A site that mixes exposed hydrophobic side chains with amides and carboxylates poses a double problem: a binder must cover the nonpolar surface while leaving the polar groups either solvated or hydrogen-bonded. Here the site belonged to a stress responsive protein from Bacillales, and its partner was a 63-residue helical minibinder. All structures and binding outcomes described here were computed, not measured.

Target sequence: MNTSNIKHMVVFKLHGGKNNANAEQFLKISEEELTTIPGVEQFEVLRQVSAKADYDYGFSMVFANQAAYEAYNNHPVHTQYVAERWMKEVSSFQEIDFQIFE

Starting binder sequence: MSAGEIEALKIVARQFIAAYEEAGLIEAKEYKLLKKLFNALESGDEAMYEYREKFEMILSIRV

Modelled complex:
């Protein structure tokens, strides 16, 4: 990953928290759908391991630049996923975007 | 909304409608919402405010 890349992360809870019986399927389907979008690199599904954090799961991915990130967010697969899956199953979340400091 | 804001939103909605159609995603709820929004903006239907709010909420989420 070079200094112009954007590391996009989202951390979230599902309804019912860690007791959500559909969590594994939600995570699997999310990865399957979102990784079909052009420009998504290094997609990872993450489990929370800190006792102090409010979010149970996360996704991380890399985009080559701002334009690729914007194209991803505006892609119809992404907006359909948000409307049909994310908004129904996620109870809270935070978006976190980084670049290498230098 | 001002007339300029309505015209700008119609352009945006049309662009997304075309993208959904090209992707073959015409059965999606958000495609149908986009079509309702565009039609309301064309006709001056006050429902345009509800449809815009719903669509903008979807666009604001970056997963």
């Amino acid at each position: 990953m070079n200094t112009s890349n954007i590391k996009h992360m989202v951390v979230f809870k599902l309804h019912g928290g860690k007791n959500n019986a559909n969590a594994e399927q939600f995570l699997k389907i999310s990865e399957e759908e979102l990784t079909t979008i052009p420009g998504v690199e290094q997609f990872e599904v993450l489990r929370q391991v800190s006792a102090k954090a409010d979010y149970d799961y996360g996704f991380s991915m890399v985009f080559a630049n701002q334009a690729a990130y914007e194209a991803y967010n505006n892609h119809p697969v992404h907006t359909q996923y948000v409307a049909e899956r994310w908004m129904k199953e996620v109870s809270s979340f935070q978006e976190i975007d980084f670049q290498i400091f230098e | 909304m001002s007339a300029g804001e309505i015209e700008a939103l119609k352009i945006v909605a049309r662009q997304f409608i075309a993208a959904y159609e090209e992707a073959g995603l015409i059965e999606a709820k958000e495609y149908k919402l986009l079509k309702k929004l565009f039609n309301a903006l064309e006709s001056g239907d006050e429902a345009m405010y509800e449809y815009r709010e719903k669509f903008e909420m979807i666009l604001s989420i970056r997963v």

In the starting model, the binder's first helix, the following loop and the start of its second helix lay along the target's helical surface from Asn74 to Glu84. Its third helix and tail reached toward the target's Trp86 and the strand residues His8, Phe93 and Glu95. Each candidate was compared with its parent sequence, the best design up to that point.

The first candidate, Tyr20Gln/Val63Tyr, was predicted to bind more weakly. Binder Tyr20 had rested on the target's Pro76 and hydrogen-bonded to Thr79, while the terminal Val63 sat among the target's Phe59, Tyr81 and Trp86. No reliable complex emerged, so lost ring packing and a crowded pocket both remained possible causes.

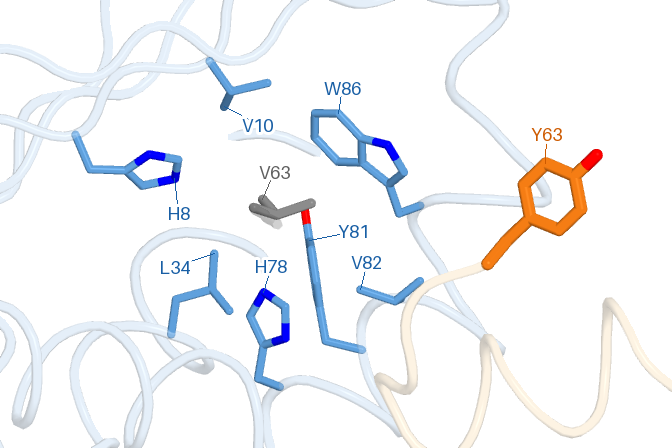
Val63Tyr overlaid on the parent's pose near target His8, Tyr81 and Trp86, with the old side chain gray, the new one orange and target residues blue. Here and below, any dashes link polar atoms that lie close in one sampled model; the description keeps to bonds found in a majority of the models.

Ala28Glu lowered predicted affinity. This loop alanine had lain against the target's Gln80, and the variant could not be placed with confidence. A long, charged side chain may fit poorly there, particularly with the target's Glu84 nearby.

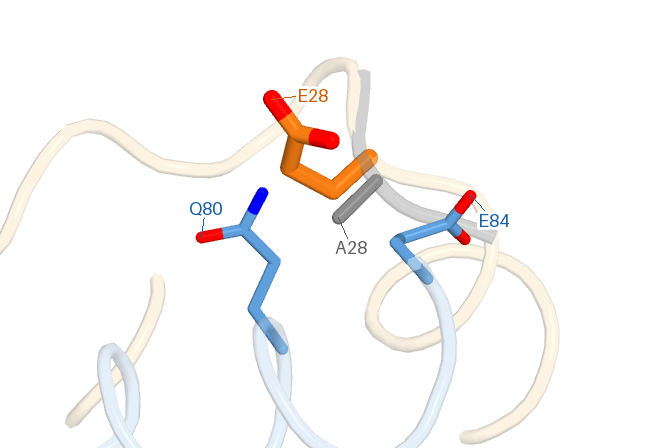
Ala28Glu beside target Gln80 and Glu84.

With Tyr20Met, predicted affinity was essentially unchanged, and tyrosine stayed. Methionine still covered the target's Pro76 but gave up the hydrogen bond to Thr79, suggesting that nonpolar coverage mattered more here than the hydroxyl.

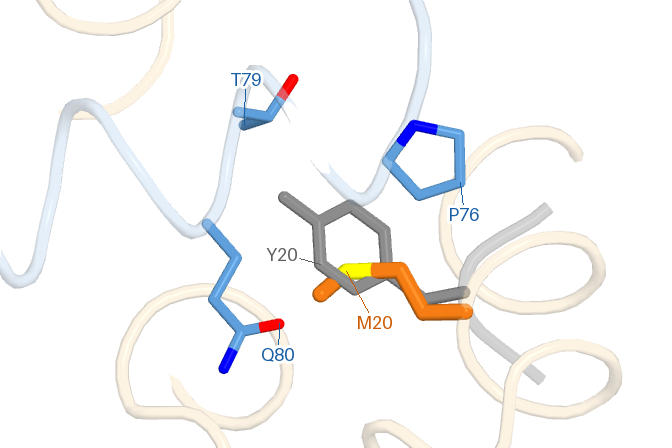
Tyr20Met with target Pro76, Thr79 and Gln80.

Glu30Val was predicted to bind far more tightly and became the parent sequence. The glutamate, early in the second helix, had contacted the target's Gln80 and Ala83 and hydrogen-bonded to the Gln80 backbone, but it also held a negative charge close to target Glu84. Valine only grazed this surface, so the gain probably came from relieving repulsion more than from its own packing.

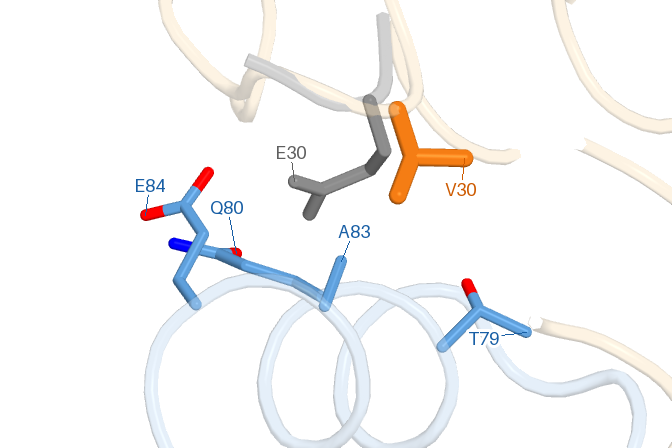
Glu30Val facing target Thr79, Gln80, Ala83 and Glu84.

Predicted affinity was much lower for Phe16Leu/Val63Ile. Binder Phe16, in the first helix, had leaned on the target's Asn74, and Val63 had combined packing among aromatic rings with backbone hydrogen bonds to target His8, Tyr72 and His78. Even one extra carbon might disturb that arrangement, but the variant had no dependable pose, and either substitution could have been responsible.

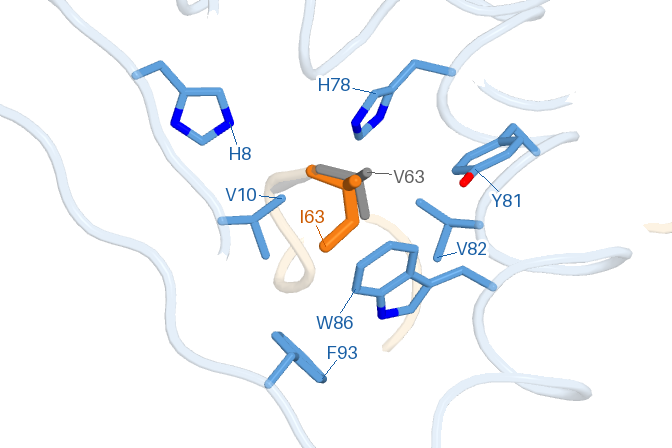
Val63Ile among target His8, His78, Tyr81, Trp86 and Phe93.

Lys29Ser raised predicted affinity and was carried forward. At the start of the second helix, lysine had touched the target's Glu84 and hydrogen-bonded to it through the binder backbone. Serine made side-chain hydrogen bonds to target Gln80 and Glu84, and the backbones of binder Ser29 and Val30 now bonded to Gln80 too. Binder Tyr20 gained contact with that glutamine as Leu25 lost it. The small hydroxyl side chain apparently let a closer polar network form.

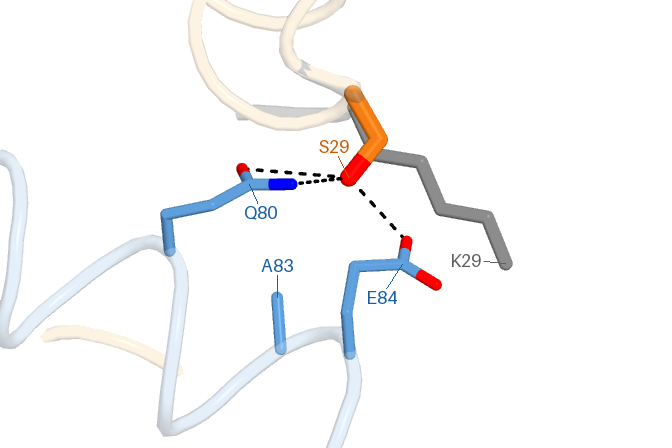
Lys29Ser next to target Gln80, Ala83 and Glu84.

The Ala28Asn candidate was predicted to bind far more weakly. Asparagine kept alanine's contact with target Gln80 and even added a hydrogen bond, but binder Tyr20 lost its packing there, while Ser29 lost its side-chain bond to Gln80 and its packing against Glu84. As with glutamate, a larger residue seemed hard to accommodate in this loop position.

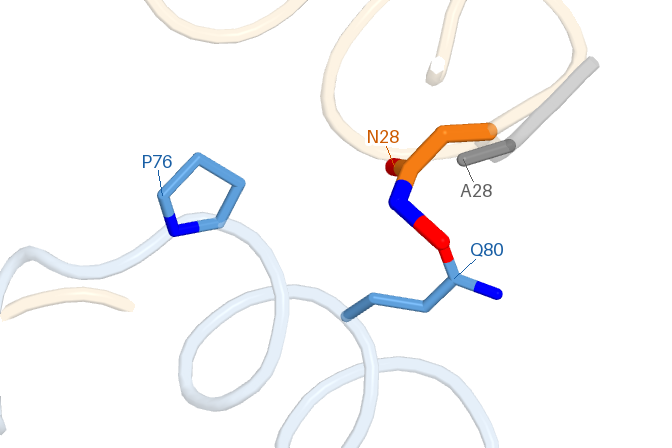
Ala28Asn with target Pro76 and Gln80.

Asn39Ser left predicted affinity about where it was and was not kept. Neither side chain at this second-helix position made lasting contact with the target, which fitted the indifferent response.

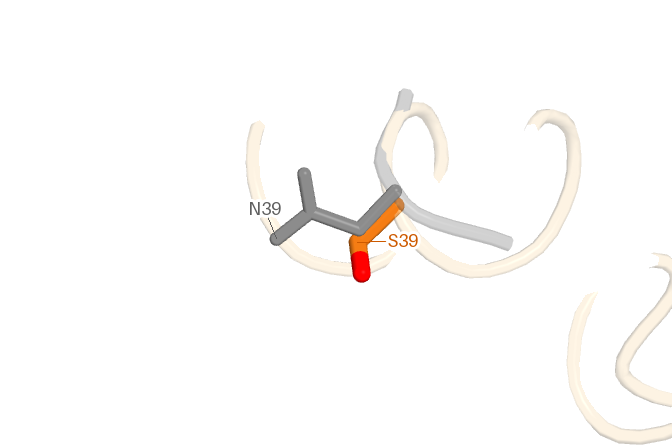
Asn39Ser, with no target residue near enough to be drawn.

For Ile61Lys, predicted affinity was far lower. In the binder's tail, isoleucine had covered a hydrophobic patch formed by the target's Val82, Met87 and Phe93. The variant gave no trustworthy binding geometry, plausibly because burying an ammonium group against those residues would strip it of water with little compensation.

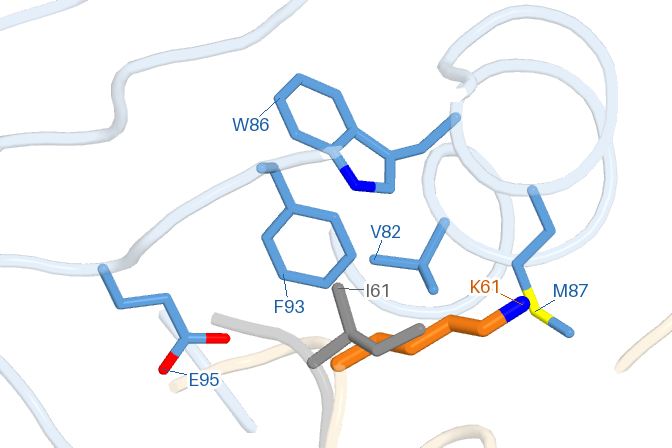
Ile61Lys overlaid on the parent's pose near target Val82, Trp86, Met87 and Phe93.

Tyr20Thr also lowered predicted affinity sharply. In this parent sequence, tyrosine lay against the target's Pro76 and Gln80 and hydrogen-bonded to their backbones and to Thr79. Threonine scarcely reached Pro76, and new contacts from binder Ala23 and Leu25 did not make up the difference. Since methionine had been tolerated earlier, the position probably needed length and nonpolar surface.

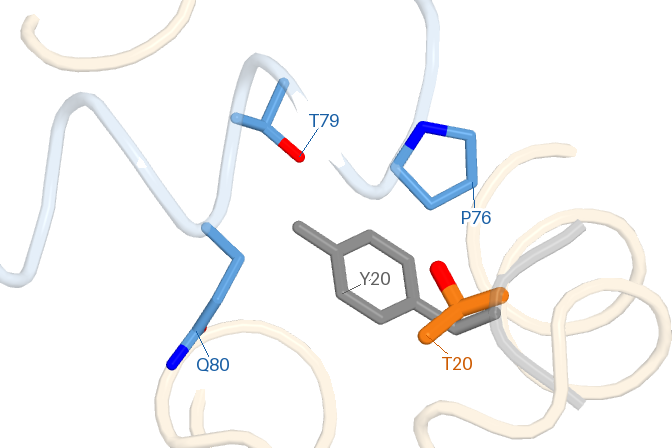
Tyr20Thr opposite target Pro76, Thr79 and Gln80.

The pair Ser29Lys/Ile61Leu was predicted to bind much more weakly. Restoring lysine removed the hydrogen bonds from binder positions 29 and 30 to target Gln80 and put a positive charge near target Lys88. Leucine touched the same hydrophobic residues as isoleucine. The loss seemed larger than the earlier gain from serine, so leucine's different branching may have contributed, although it was never tried alone.

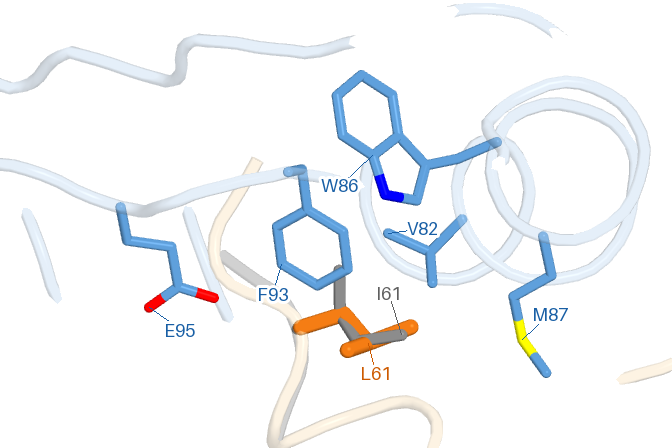
Ile61Leu with target Val82, Trp86, Met87 and Phe93.

Ile58Asn/Arg62Asn gave a far lower predicted affinity. From the third helix, Ile58 had covered the target's Thr79, Val82 and Ala83, while the tail's Arg62 lay along target Asn73 and Glu95, its backbone bonded to His8 and Glu95. Putting an amide on a largely nonpolar patch was a likely cost, but the variant's placement was uncertain and the two effects could not be separated.

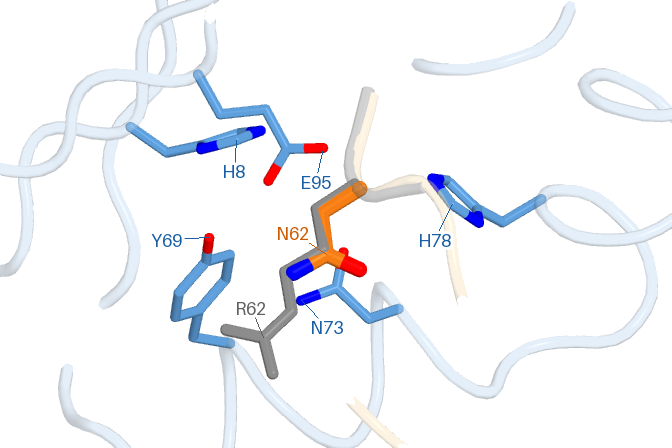
Arg62Asn near target His8, Asn73 and Glu95.

With Ala19Ile, the design was predicted to bind far more weakly. Both residues met the target's Pro76 from the first helix, but the neighbouring binder Tyr20 lost its packing on target Gln80 and its hydrogen bond to that residue's backbone. The added bulk may have propped the helix away from the surface.

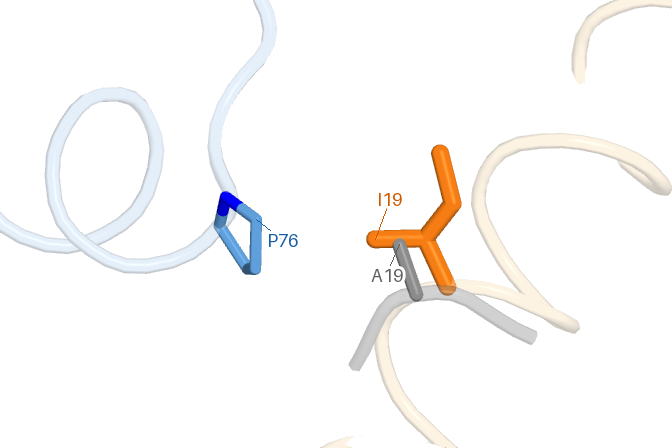
Ala19Ile beside target Pro76.

Leu25Ala made no appreciable difference to predicted affinity, so leucine remained. Shortening this loop residue removed its contact with target Pro76, while binder Ile61 picked up contact with target Trp86. The leucine apparently contributed little, or its loss was offset.

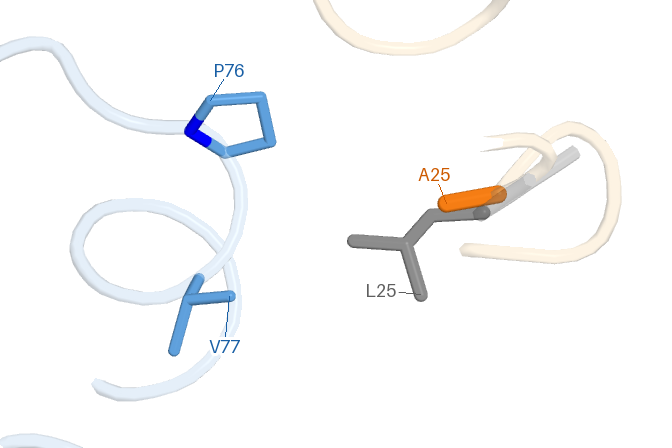
Leu25Ala with target Pro76 and Val77.

Predicted affinity was lower with Ser29Leu. Like the original lysine, leucine touched target Glu84 and bonded to it through the binder backbone. Serine's side-chain hydrogen bonds were gone, however, and binder Val30 let go of target Gln80. This supported the idea that serine's advantage came from its size and hydroxyl, beyond simply lacking a charge.

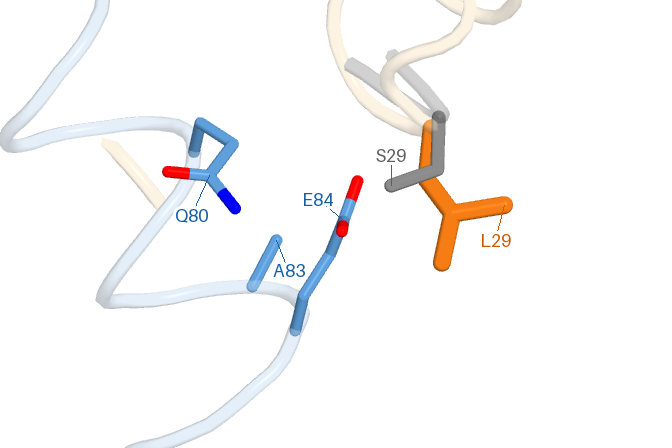
Ser29Leu facing target Gln80, Ala83 and Glu84.

Leu25Met/Phe38Leu was predicted to bind more tightly, and both substitutions entered the parent sequence. Where leucine had reached only the target's Pro76, the flexible methionine extended across Pro76, Val77 and Gln80, and binder Ala23 also settled against Pro76. Position 38, in the second helix, had no persistent target contact before or after. The contacts made methionine the likelier contributor, but an effect of Leu38 on the binder's own fold could not be excluded.

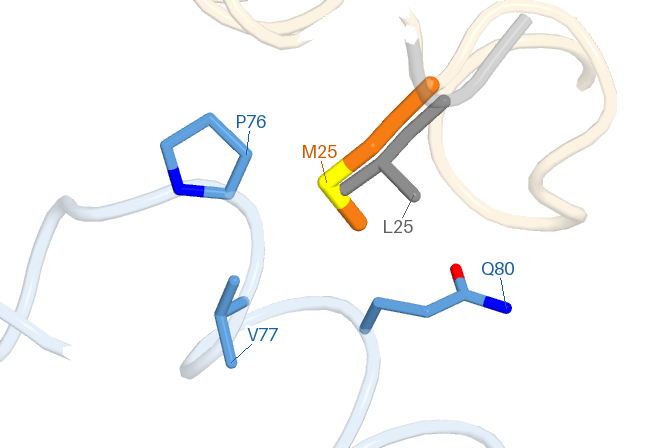
Leu25Met alongside target Pro76, Val77 and Gln80.

Met25Trp lowered predicted affinity. Tryptophan touched the same target residues as methionine, while binder Ala23 lost contact with target Pro76. A rigid indole may conform less well to this surface, though the contacts alone did not clearly explain the loss.

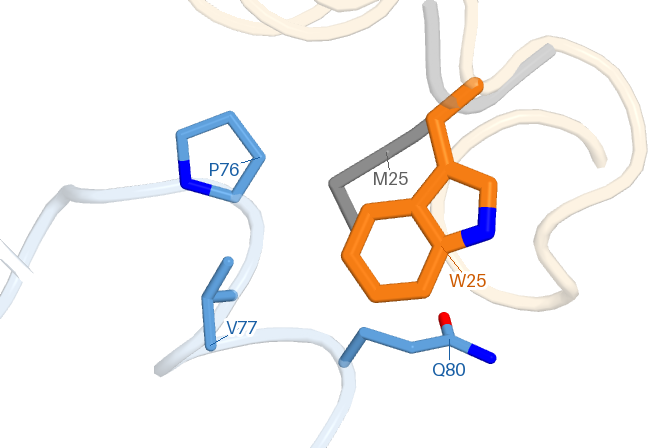
Met25Trp with target Pro76, Val77 and Gln80.

Arg62Lys was predicted to bind about as tightly as the parent sequence and was not adopted. Lysine preserved the positive charge, the backbone hydrogen bonds to target His8 and Glu95, and the packing along Asn73 and Glu95. Binder Ala23 again came off target Pro76, this time without evident cost, suggesting that this contact was minor.

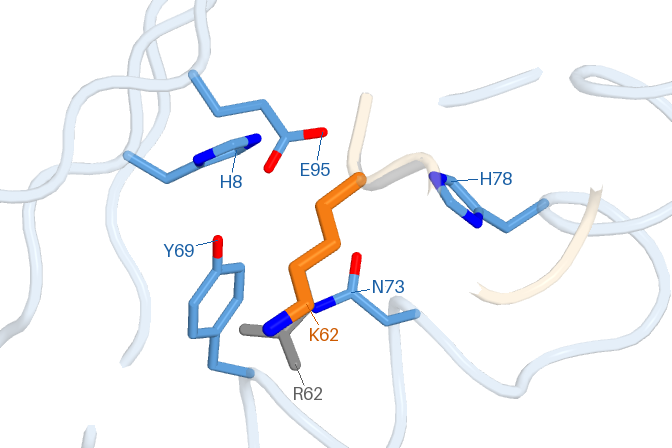
Arg62Lys near target His8, Asn73 and Glu95.

The best design overall carried Leu25Met/Lys29Ser/Glu30Val/Phe38Leu. Its interface was modelled with confidence, and its predicted affinity was far higher than that of the starting binder.

Final binder sequence: MSAGEIEALKIVARQFIAAYEEAGMIEASVYKLLKKLLNALESGDEAMYEYREKFEMILSIRV

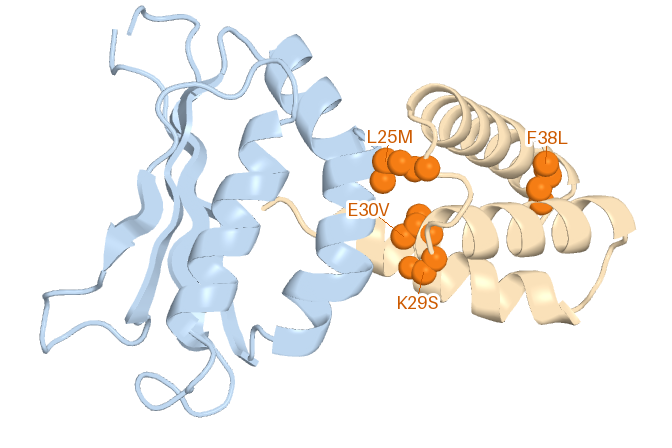
The whole final complex, with the target pale blue, the binder pale orange and the side chains that differ from the start as orange spheres.

The predictions favored a binder that held two regions of this target. Along the target helix from Pro76 to Glu84, they favored a long side chain with ample nonpolar surface at binder position 20, tyrosine or methionine, and small alanines at the close approaches of positions 19 and 28. Serine at 29 supplied hydrogen bonds to target Gln80 and Glu84, while an uncharged valine at 30 avoided a like charge beside Glu84. Position 25 was more permissive, with methionine preferred to tryptophan and its advantage over leucine seen only together with Leu38.

In the second region, the predictions favored keeping the binder's Ile58, Ile61 and Val63 against the nonpolar surface around target Val82, Trp86 and Phe93, with the tail's backbone bonded to target His8, Tyr72, His78 and Glu95. Either arginine or lysine served at binder position 62. The case for Ile58 and Val63, as for Phe16 in the first helix, rested on their contacts and on paired substitutions only. What the predictions disfavored in the binder was negative charge near target Glu84, added bulk at 19 or 28, a short side chain at 20, a large one at 29, and a charge on the hydrophobic patch beneath 61.